Designing a minibinder against a YbhB/YbcL family protein

The target was a YbhB/YbcL family Raf kinase inhibitor-like protein.

Target sequence: MEISSPSFKEGENIPTKHTCDGENISPALEIGALPEGVLSLALIADDPDAPAGTWTHWLMWDIPPLNGIPEGAAPGILGRNDFNQTNYGGPCPPLGTHRYFFRMYALNCTLNLPEGSTKDELLEAMRNHVLASGELMGVYSR

Starting binder sequence: GPPFPPPPGEPLTEEEREEVLRKLIKFIRKILREIEEGRRKGTEPKVNIFDVYNVIELSELLIQQALLQ

The predicted pose of the binder on its target:
Amino acid sequence: MEISSPSFKEGENIPTKHTCDGENISPALEIGALPEGVLSLALIADDPDAPAGTWTHWLMWDIPPLNGIPEGAAPGILGRNDFNQTNYGGPCPPLGTHRYFFRMYALNCTLNLPEGSTKDELLEAMRNHVLASGELMGVYSR
Amino acid sequence: GPPFPPPPGEPLTEEEREEVLRKLIKFIRKILREIEEGRRKGTEPKVNIFDVYNVIELSELLIQQALLQ
């Protein structure tokens, strides 16, 4: 499953617009061909380079199995990120260049987890339901 | 651009440590200014959550550096 963005290519700088230094608006994501039997999509965006441990920036599930997510859109249920908010929290590395991974999971069910559920709760709910996955990685430094 | 942060377990240079300390103080001062502005105006402070995040991250980095000794 291929994941891309009109805002940045794999390994490119994430535009300031999508970061704490700009509007903090979520990037558009484009999703390639989905396998048969997909009923929903889930999204996990995180930063493994944070000293406090992998930092969760964006969680969403029960996304309709469409060809993408528009910029600034939330077509699914939002989870609680590591900023303790139920939204998109953009890149904001205090030191160095960090990698930001946007991972999409194609699921054979809807999860119906409550809004504000955590990354661990999402991962547990997805267990044995993932038909395909893909990722896009961007970088950012301040 | 700037390099990726060092892998866990690698020491910072003295210059890098000074930069971490300067940034930490900067973010704390920003938070204090927002708190003081809220008190002066009689409003709830509008603390930027990203400043809090940066304080957490830089503090964790310094703790990891101290444990290397």

All structures and binding outcomes described here were predicted by computation, and none was measured.

Variant 1. The change p.Asn54Tyr, in the binder's second helix, was predicted to be deleterious. Asn54 had rested against target Pro94. The tyrosine kept that contact, reached target Cys92 and hydrogen-bonded to target Arg142. Nearby, binder Tyr53 gained target Pro94, while binder Glu57 lost target Ala50. The added contacts did not explain the decline, though a bulky ring with a polar tip may have fitted poorly here. The starting design remained the current lead.

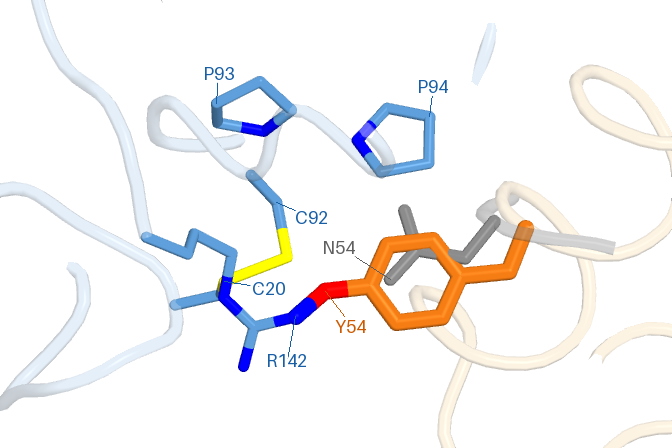
The site of p.Asn54Tyr, with the old side chain in gray, the new one in orange and target residues, including Cys92, Pro94 and Arg142, in blue. Each close-up shows one of several predicted models, with close polar atoms joined by dashes; the text follows the consensus of the predictions, so the two can differ.

Variant 2. With p.Ile49Pro, also in the second helix, the binder was predicted to bind more tightly. Both side chains lay against target Phe83. Binder Tyr53 gained contact with target Pro94, but it had done so in variant 1 too, so the contacts offered no clear reason for the improvement. This variant became the current lead.

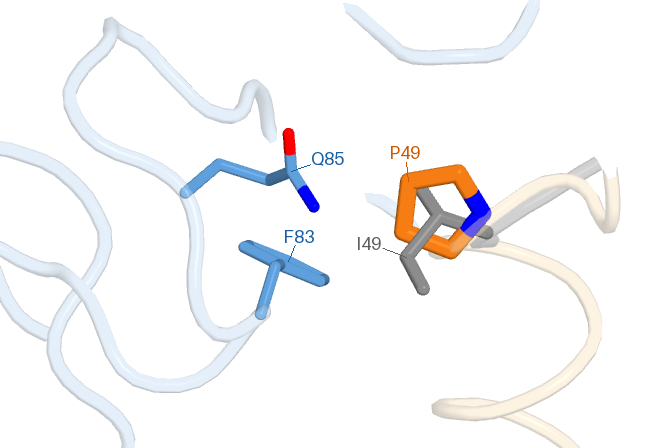
The change p.Ile49Pro beside target Phe83 and Gln85.

Variant 3. Farther along the second helix, p.Gln64Arg was predicted to be neutral. Glutamine had donated a hydrogen bond to the backbone of target Pro51. Arginine did the same and also leaned against that proline, apparently to little effect. The change was not kept.

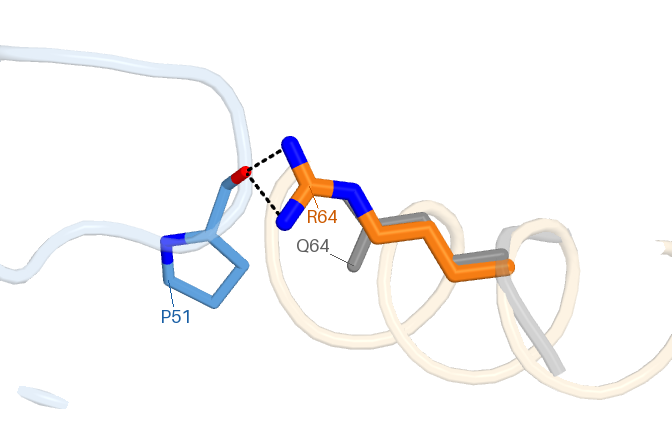
The change p.Gln64Arg next to target Pro51.

Variant 4. The change p.Glu60Thr, one helical turn earlier, scored level with the current lead. Threonine covered target Pro51 and Ala52 as glutamate had, suggesting that this nonpolar patch needed neither a long side chain nor a charge. Binder Pro5 picked up target Asp49, and binder Glu57 lost its packing against target Ala52. The current lead was retained.

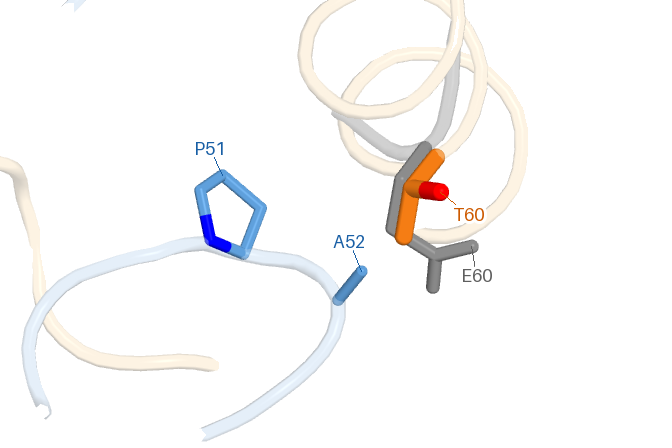
The change p.Glu60Thr with target Pro51 and Ala52.

Variant 5. In the binder's N-terminal loop, p.Phe4Pro was computed to make no appreciable difference. Phenylalanine had lain across target Thr97, His98 and Arg99, whereas proline made a backbone hydrogen bond to Arg99. Binder Pro3 exchanged its backbone hydrogen bond with target Thr97 for contact with target Phe101. Binder Pro5 left target His98, and binder Pro49 left target Phe83. The loop seemed able to rearrange at little cost, and Phe4 stayed.

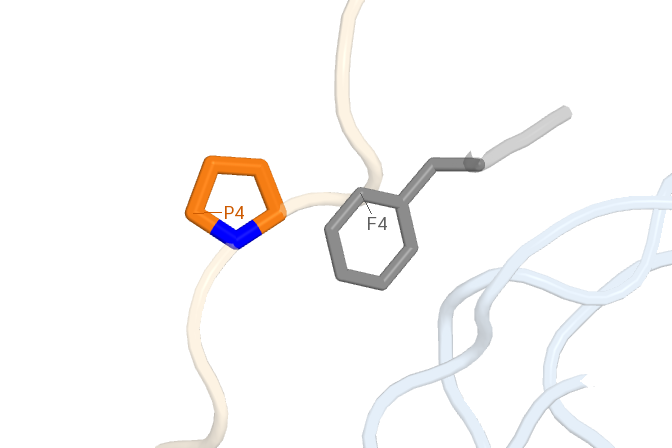
The site of p.Phe4Pro, with the old binder laid onto the new pose and no target residue near enough to draw.

Variant 6. At the same position, p.Phe4Gly was predicted to be neutral. Glycine, which has no side chain, held no lasting contact with the target. Binder Pro3, Pro5 and Pro49 lost the same interactions as in variant 5. Since the whole aromatic ring could go without penalty, its packing probably contributed little. The current lead was unchanged.

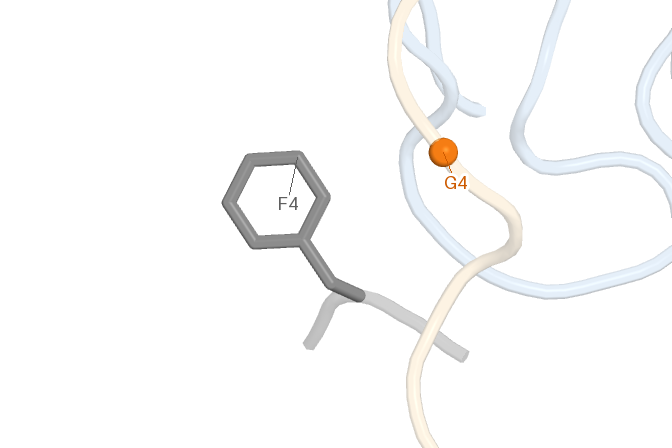
The site of p.Phe4Gly, with the old binder superposed on the new pose and no target residue within drawing range.

Variant 7. The second-helix combination p.Glu57Asn + p.Glu60Thr + p.Gln64Arg was predicted to stabilize the complex. Asn57 kept the glutamate's hydrogen bond to the backbone of target Ala52 and its contacts with target Pro51 and Pro94, but no longer packed against target Ala50 or Ala52. Thr60 still covered target Pro51 and Ala52, while Arg64 only grazed Pro51, without the glutamine's hydrogen bond. Binder Leu61 gained target Leu95, binder Pro3 and Phe4 lost interactions with target Thr97, and binder Asn54 loosened from target Pro94. The changes at 60 and 64 had each been neutral alone, which pointed to Asn57 or to a joint effect. An uncharged amide may suit a site between prolines better than a carboxylate, but Asn57 was never tested by itself. All three changes entered the current lead.

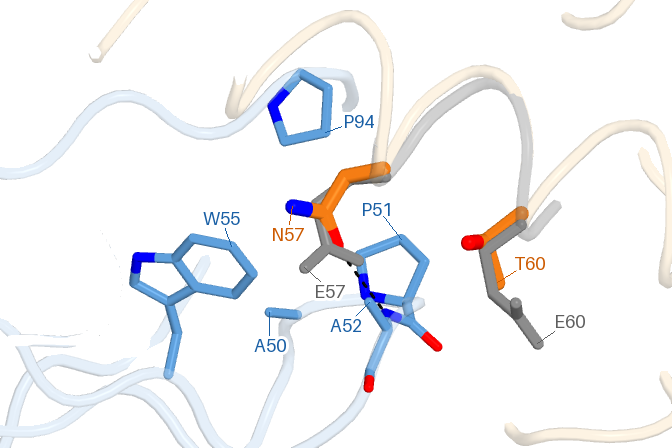
The changes p.Glu57Asn + p.Glu60Thr among target Ala50, Pro51, Ala52, Trp55 and Pro94.

Variant 8. The change p.Phe50Val, in the second helix, scored about the same as the current lead. Phenylalanine had nestled among target Cys20, Asn24, Phe83, Gly89, Gly90 and Cys92, whereas the smaller valine only brushed Phe83 and Cys92. Binder Tyr53 gained a hydrogen bond to the backbone of target Cys92, which may have offset the lost packing. Phe50 was retained.

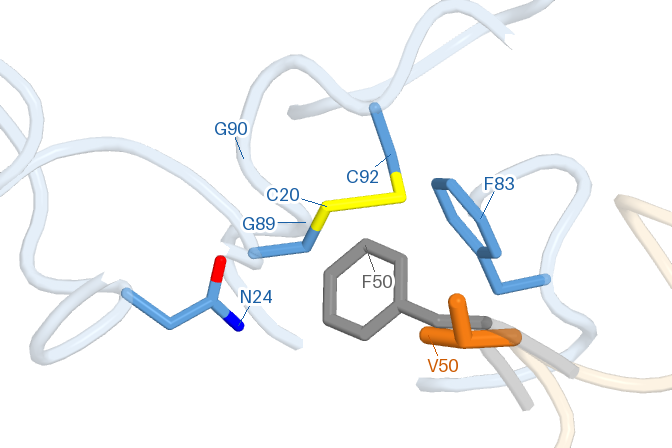
The change p.Phe50Val with target Cys20, Asn24, Phe83, Gly89, Gly90 and Cys92.

Variant 9. Together, p.Lys23Tyr + p.Phe50Trp + p.Asn54Phe were predicted to be neutral. In the first helix, Lys23 had hydrogen-bonded to the backbone of target Pro94, and tyrosine found no steady partner. Trp50 kept the phenylalanine's contacts except target Asn24. Phe54 settled onto target Cys92 and Pro94, which asparagine had only skimmed. Binder Tyr53 traded packing on target Pro94 for a hydrogen bond to the target's Cys92 backbone. Gains and losses may have cancelled, and none of the changes was kept.

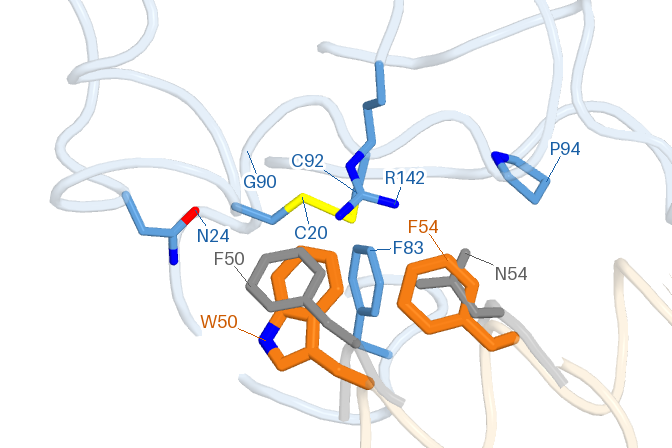
The changes p.Phe50Trp + p.Asn54Phe with target residues including Cys20, Phe83, Cys92 and Pro94.

Variant 10. With p.Pro49Val, predicted binding was essentially unchanged. Valine met target Phe83 and Gln85 just as proline did, while binder Glu19 gained target Leu95 and binder Asn54 regained target Pro94. The proline ring therefore seemed dispensable in this background. Both residues are smaller than the original isoleucine, so compactness may have been what mattered. Pro49 stayed.

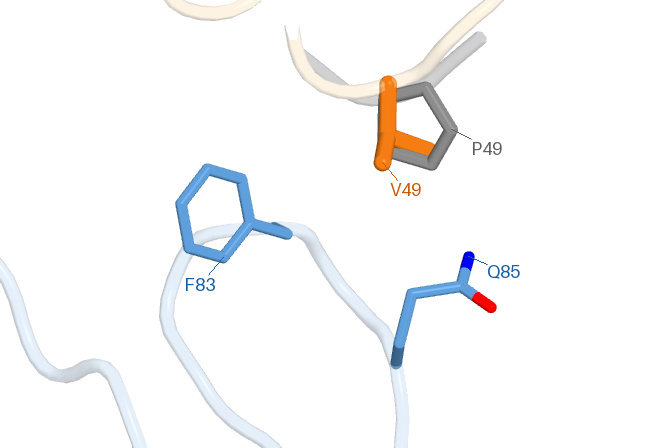
The change p.Pro49Val beside target Phe83 and Gln85.

Variant 11. The binder carrying p.Pro5Tyr + p.Val20Leu + p.Phe50His was predicted to bind more weakly. In the loop, Tyr5 reached target Asp49 and Pro51, where proline had lacked a steady contact. In the first helix, Leu20 merely grazed target Leu95, as valine had. His50 stayed against target Cys20, Phe83 and Cys92 and hydrogen-bonded to the target's Gly90 backbone, but gave up target Asn24 and Gly89. Binder Lys23 also lost its bond to target Pro94. That loss, or the cost of burying a polar ring, could have been responsible, but the changes were not separated. All were discarded.

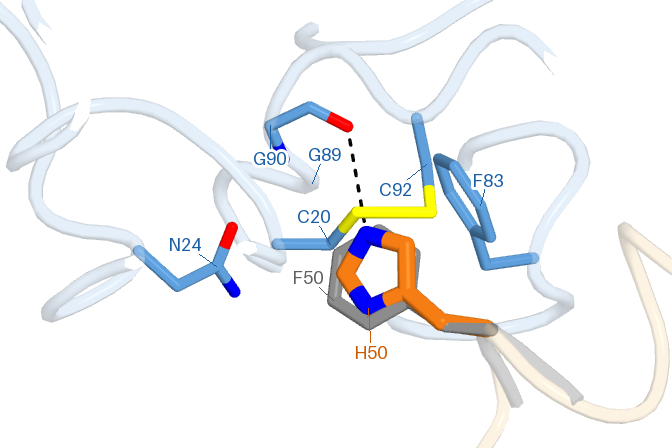
The change p.Phe50His with target residues including Cys20, Phe83, Gly90 and Cys92.

Variant 12. The change p.Asn54Leu was computed to be favorable. Asparagine had made only glancing contact with target Cys92, Pro94 and Arg142, whereas leucine packed against Cys92 and Pro94. Binder Tyr53 gained the hydrogen bond to the target's Cys92 backbone, and binder Pro49 lost target Phe83. A medium-sized aliphatic side chain plausibly matched this nonpolar surface better than an amide or a large ring, given that tyrosine had scored lower and phenylalanine had been part of a neutral combination. Leu54 joined the current lead.

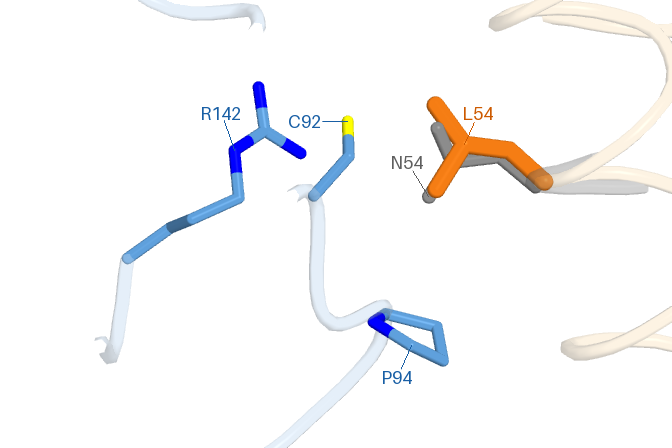
The change p.Asn54Leu with target Cys92, Pro94 and Arg142.

Variant 13. Back in the N-terminal loop, p.Pro5Ala scored on a par with the current lead. Proline had scarcely reached target Arg99, while alanine formed a backbone-to-backbone hydrogen bond with target Thr97. Unlike proline, alanine has a backbone NH available for such bonds. Binder Phe4 and Pro6 also gained target Thr97 and Leu95, respectively, yet these loop contacts appeared to count for little. The change was dropped.

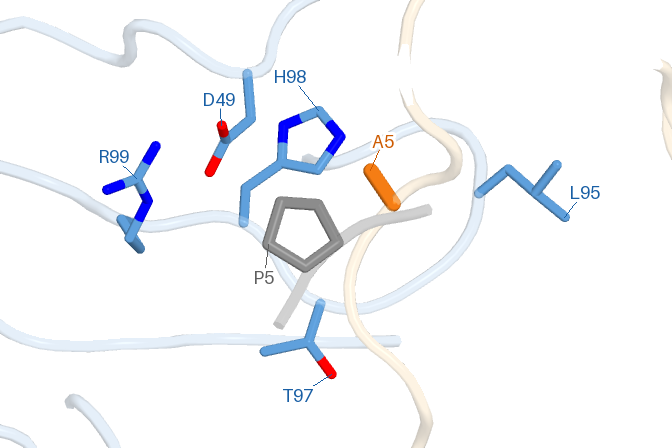
The change p.Pro5Ala near target Asp49, Leu95, Thr97, His98 and Arg99.

Variant 14. Tried on this later background, p.Phe4Pro was predicted to be neutral. A faint contact between phenylalanine and target Thr97 gave way to a similarly faint one between proline and target Arg99. Little was lost or gained, and the current lead stood.

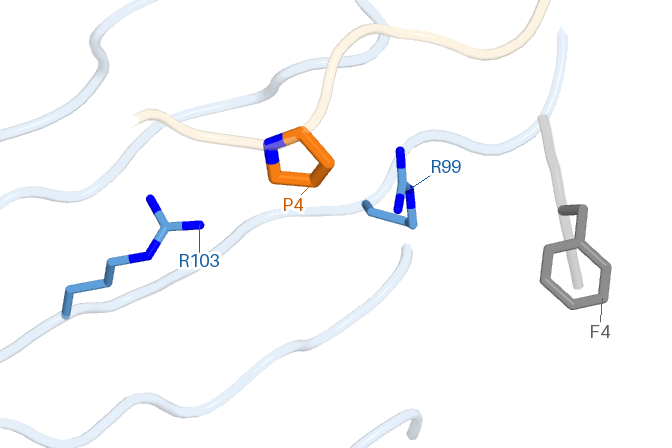
The change p.Phe4Pro near target Arg99 and Arg103, with the old binder laid onto the new pose.

Variant 15. The set p.Phe4Pro + p.Glu14Lys + p.Ile25Arg was predicted neither to stabilize nor to destabilize the complex. Position 4 again swapped a light touch on target Thr97 for one on target Arg99. Positions 14 and 25, in the first helix, had no persistent target contact before or after, which probably explained why their new positive charges were tolerated. None was carried forward.

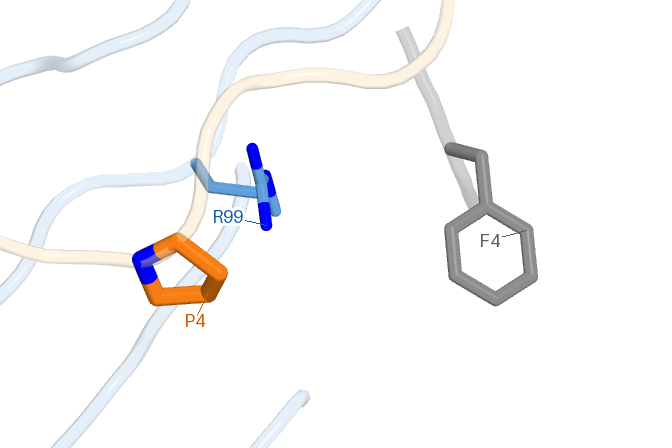
The change p.Phe4Pro near target Arg99, with the old binder superposed on the new pose.

Variant 16. The combination p.Phe50Gln + p.Thr60Glu + p.Arg64Gln was predicted to destabilize the complex. Gln50 retained target Cys20 and Phe83 but lost target Asn24, Gly89, Gly90 and Cys92. The two reversions preserved their contacts, with Glu60 against target Pro51 and Ala52 and Gln64 bonded to the Pro51 backbone. Because valine had shed packing at position 50 without penalty, glutamine's polarity was a likelier cause than lost contact alone. The reversions could also have undone a joint effect with binder Asn57. The changes were not adopted.

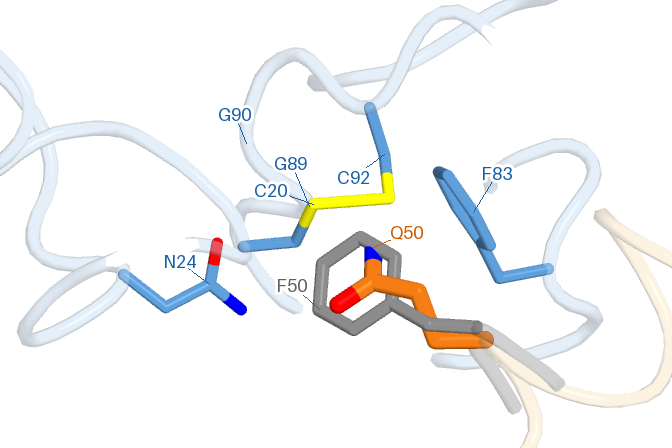
The change p.Phe50Gln with target Cys20, Asn24, Phe83, Gly89, Gly90 and Cys92.

The best design overall was variant 12, which carried p.Ile49Pro + p.Asn54Leu + p.Glu57Asn + p.Glu60Thr + p.Gln64Arg. It was predicted to bind far more tightly than the starting design, and its interface was modelled with confidence.

Final binder sequence: GPPFPPPPGEPLTEEEREEVLRKLIKFIRKILREIEEGRRKGTEPKVNPFDVYLVINLSTLLIRQALLQ

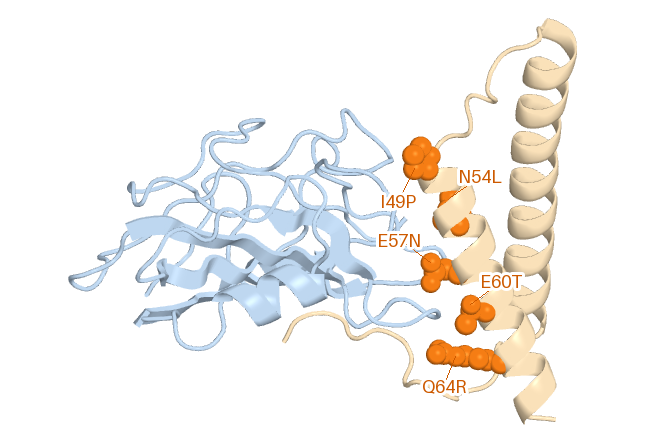
The whole final complex, with the target in pale blue, the binder in pale orange and the side chains that differ from the start as orange spheres.

The predictions favored a binder whose second helix covered a largely nonpolar target surface and made its hydrogen bonds to the target's backbone. Binder Phe50 sat among target Cys20, Phe83 and Cys92, binder Tyr53 and Ile56 covered target Trp55, and binder Leu54, Leu58 and Leu61 lay along target Pro94 and Leu95. Binder Lys23, Tyr53, Asn57 and Arg64 bonded to the backbone of target Pro94, Cys92, Ala52 and Pro51, respectively. Binder positions 53, 56, 58 and 61 were never varied, so their roles rested on the modelled contacts alone.

Among the binder positions tested, the predictions favored a compact nonpolar residue at 49, a hydrophobic one at 50, leucine at 54, and asparagine at 57 together with Thr60 and Arg64. They argued against tyrosine at 54 and, less certainly, against histidine or glutamine at 50, which appeared only in combinations. Changes confined to the N-terminal loop or to first-helix positions away from the target brought no predicted benefit, and extra contacts alone were a poor guide to a better design.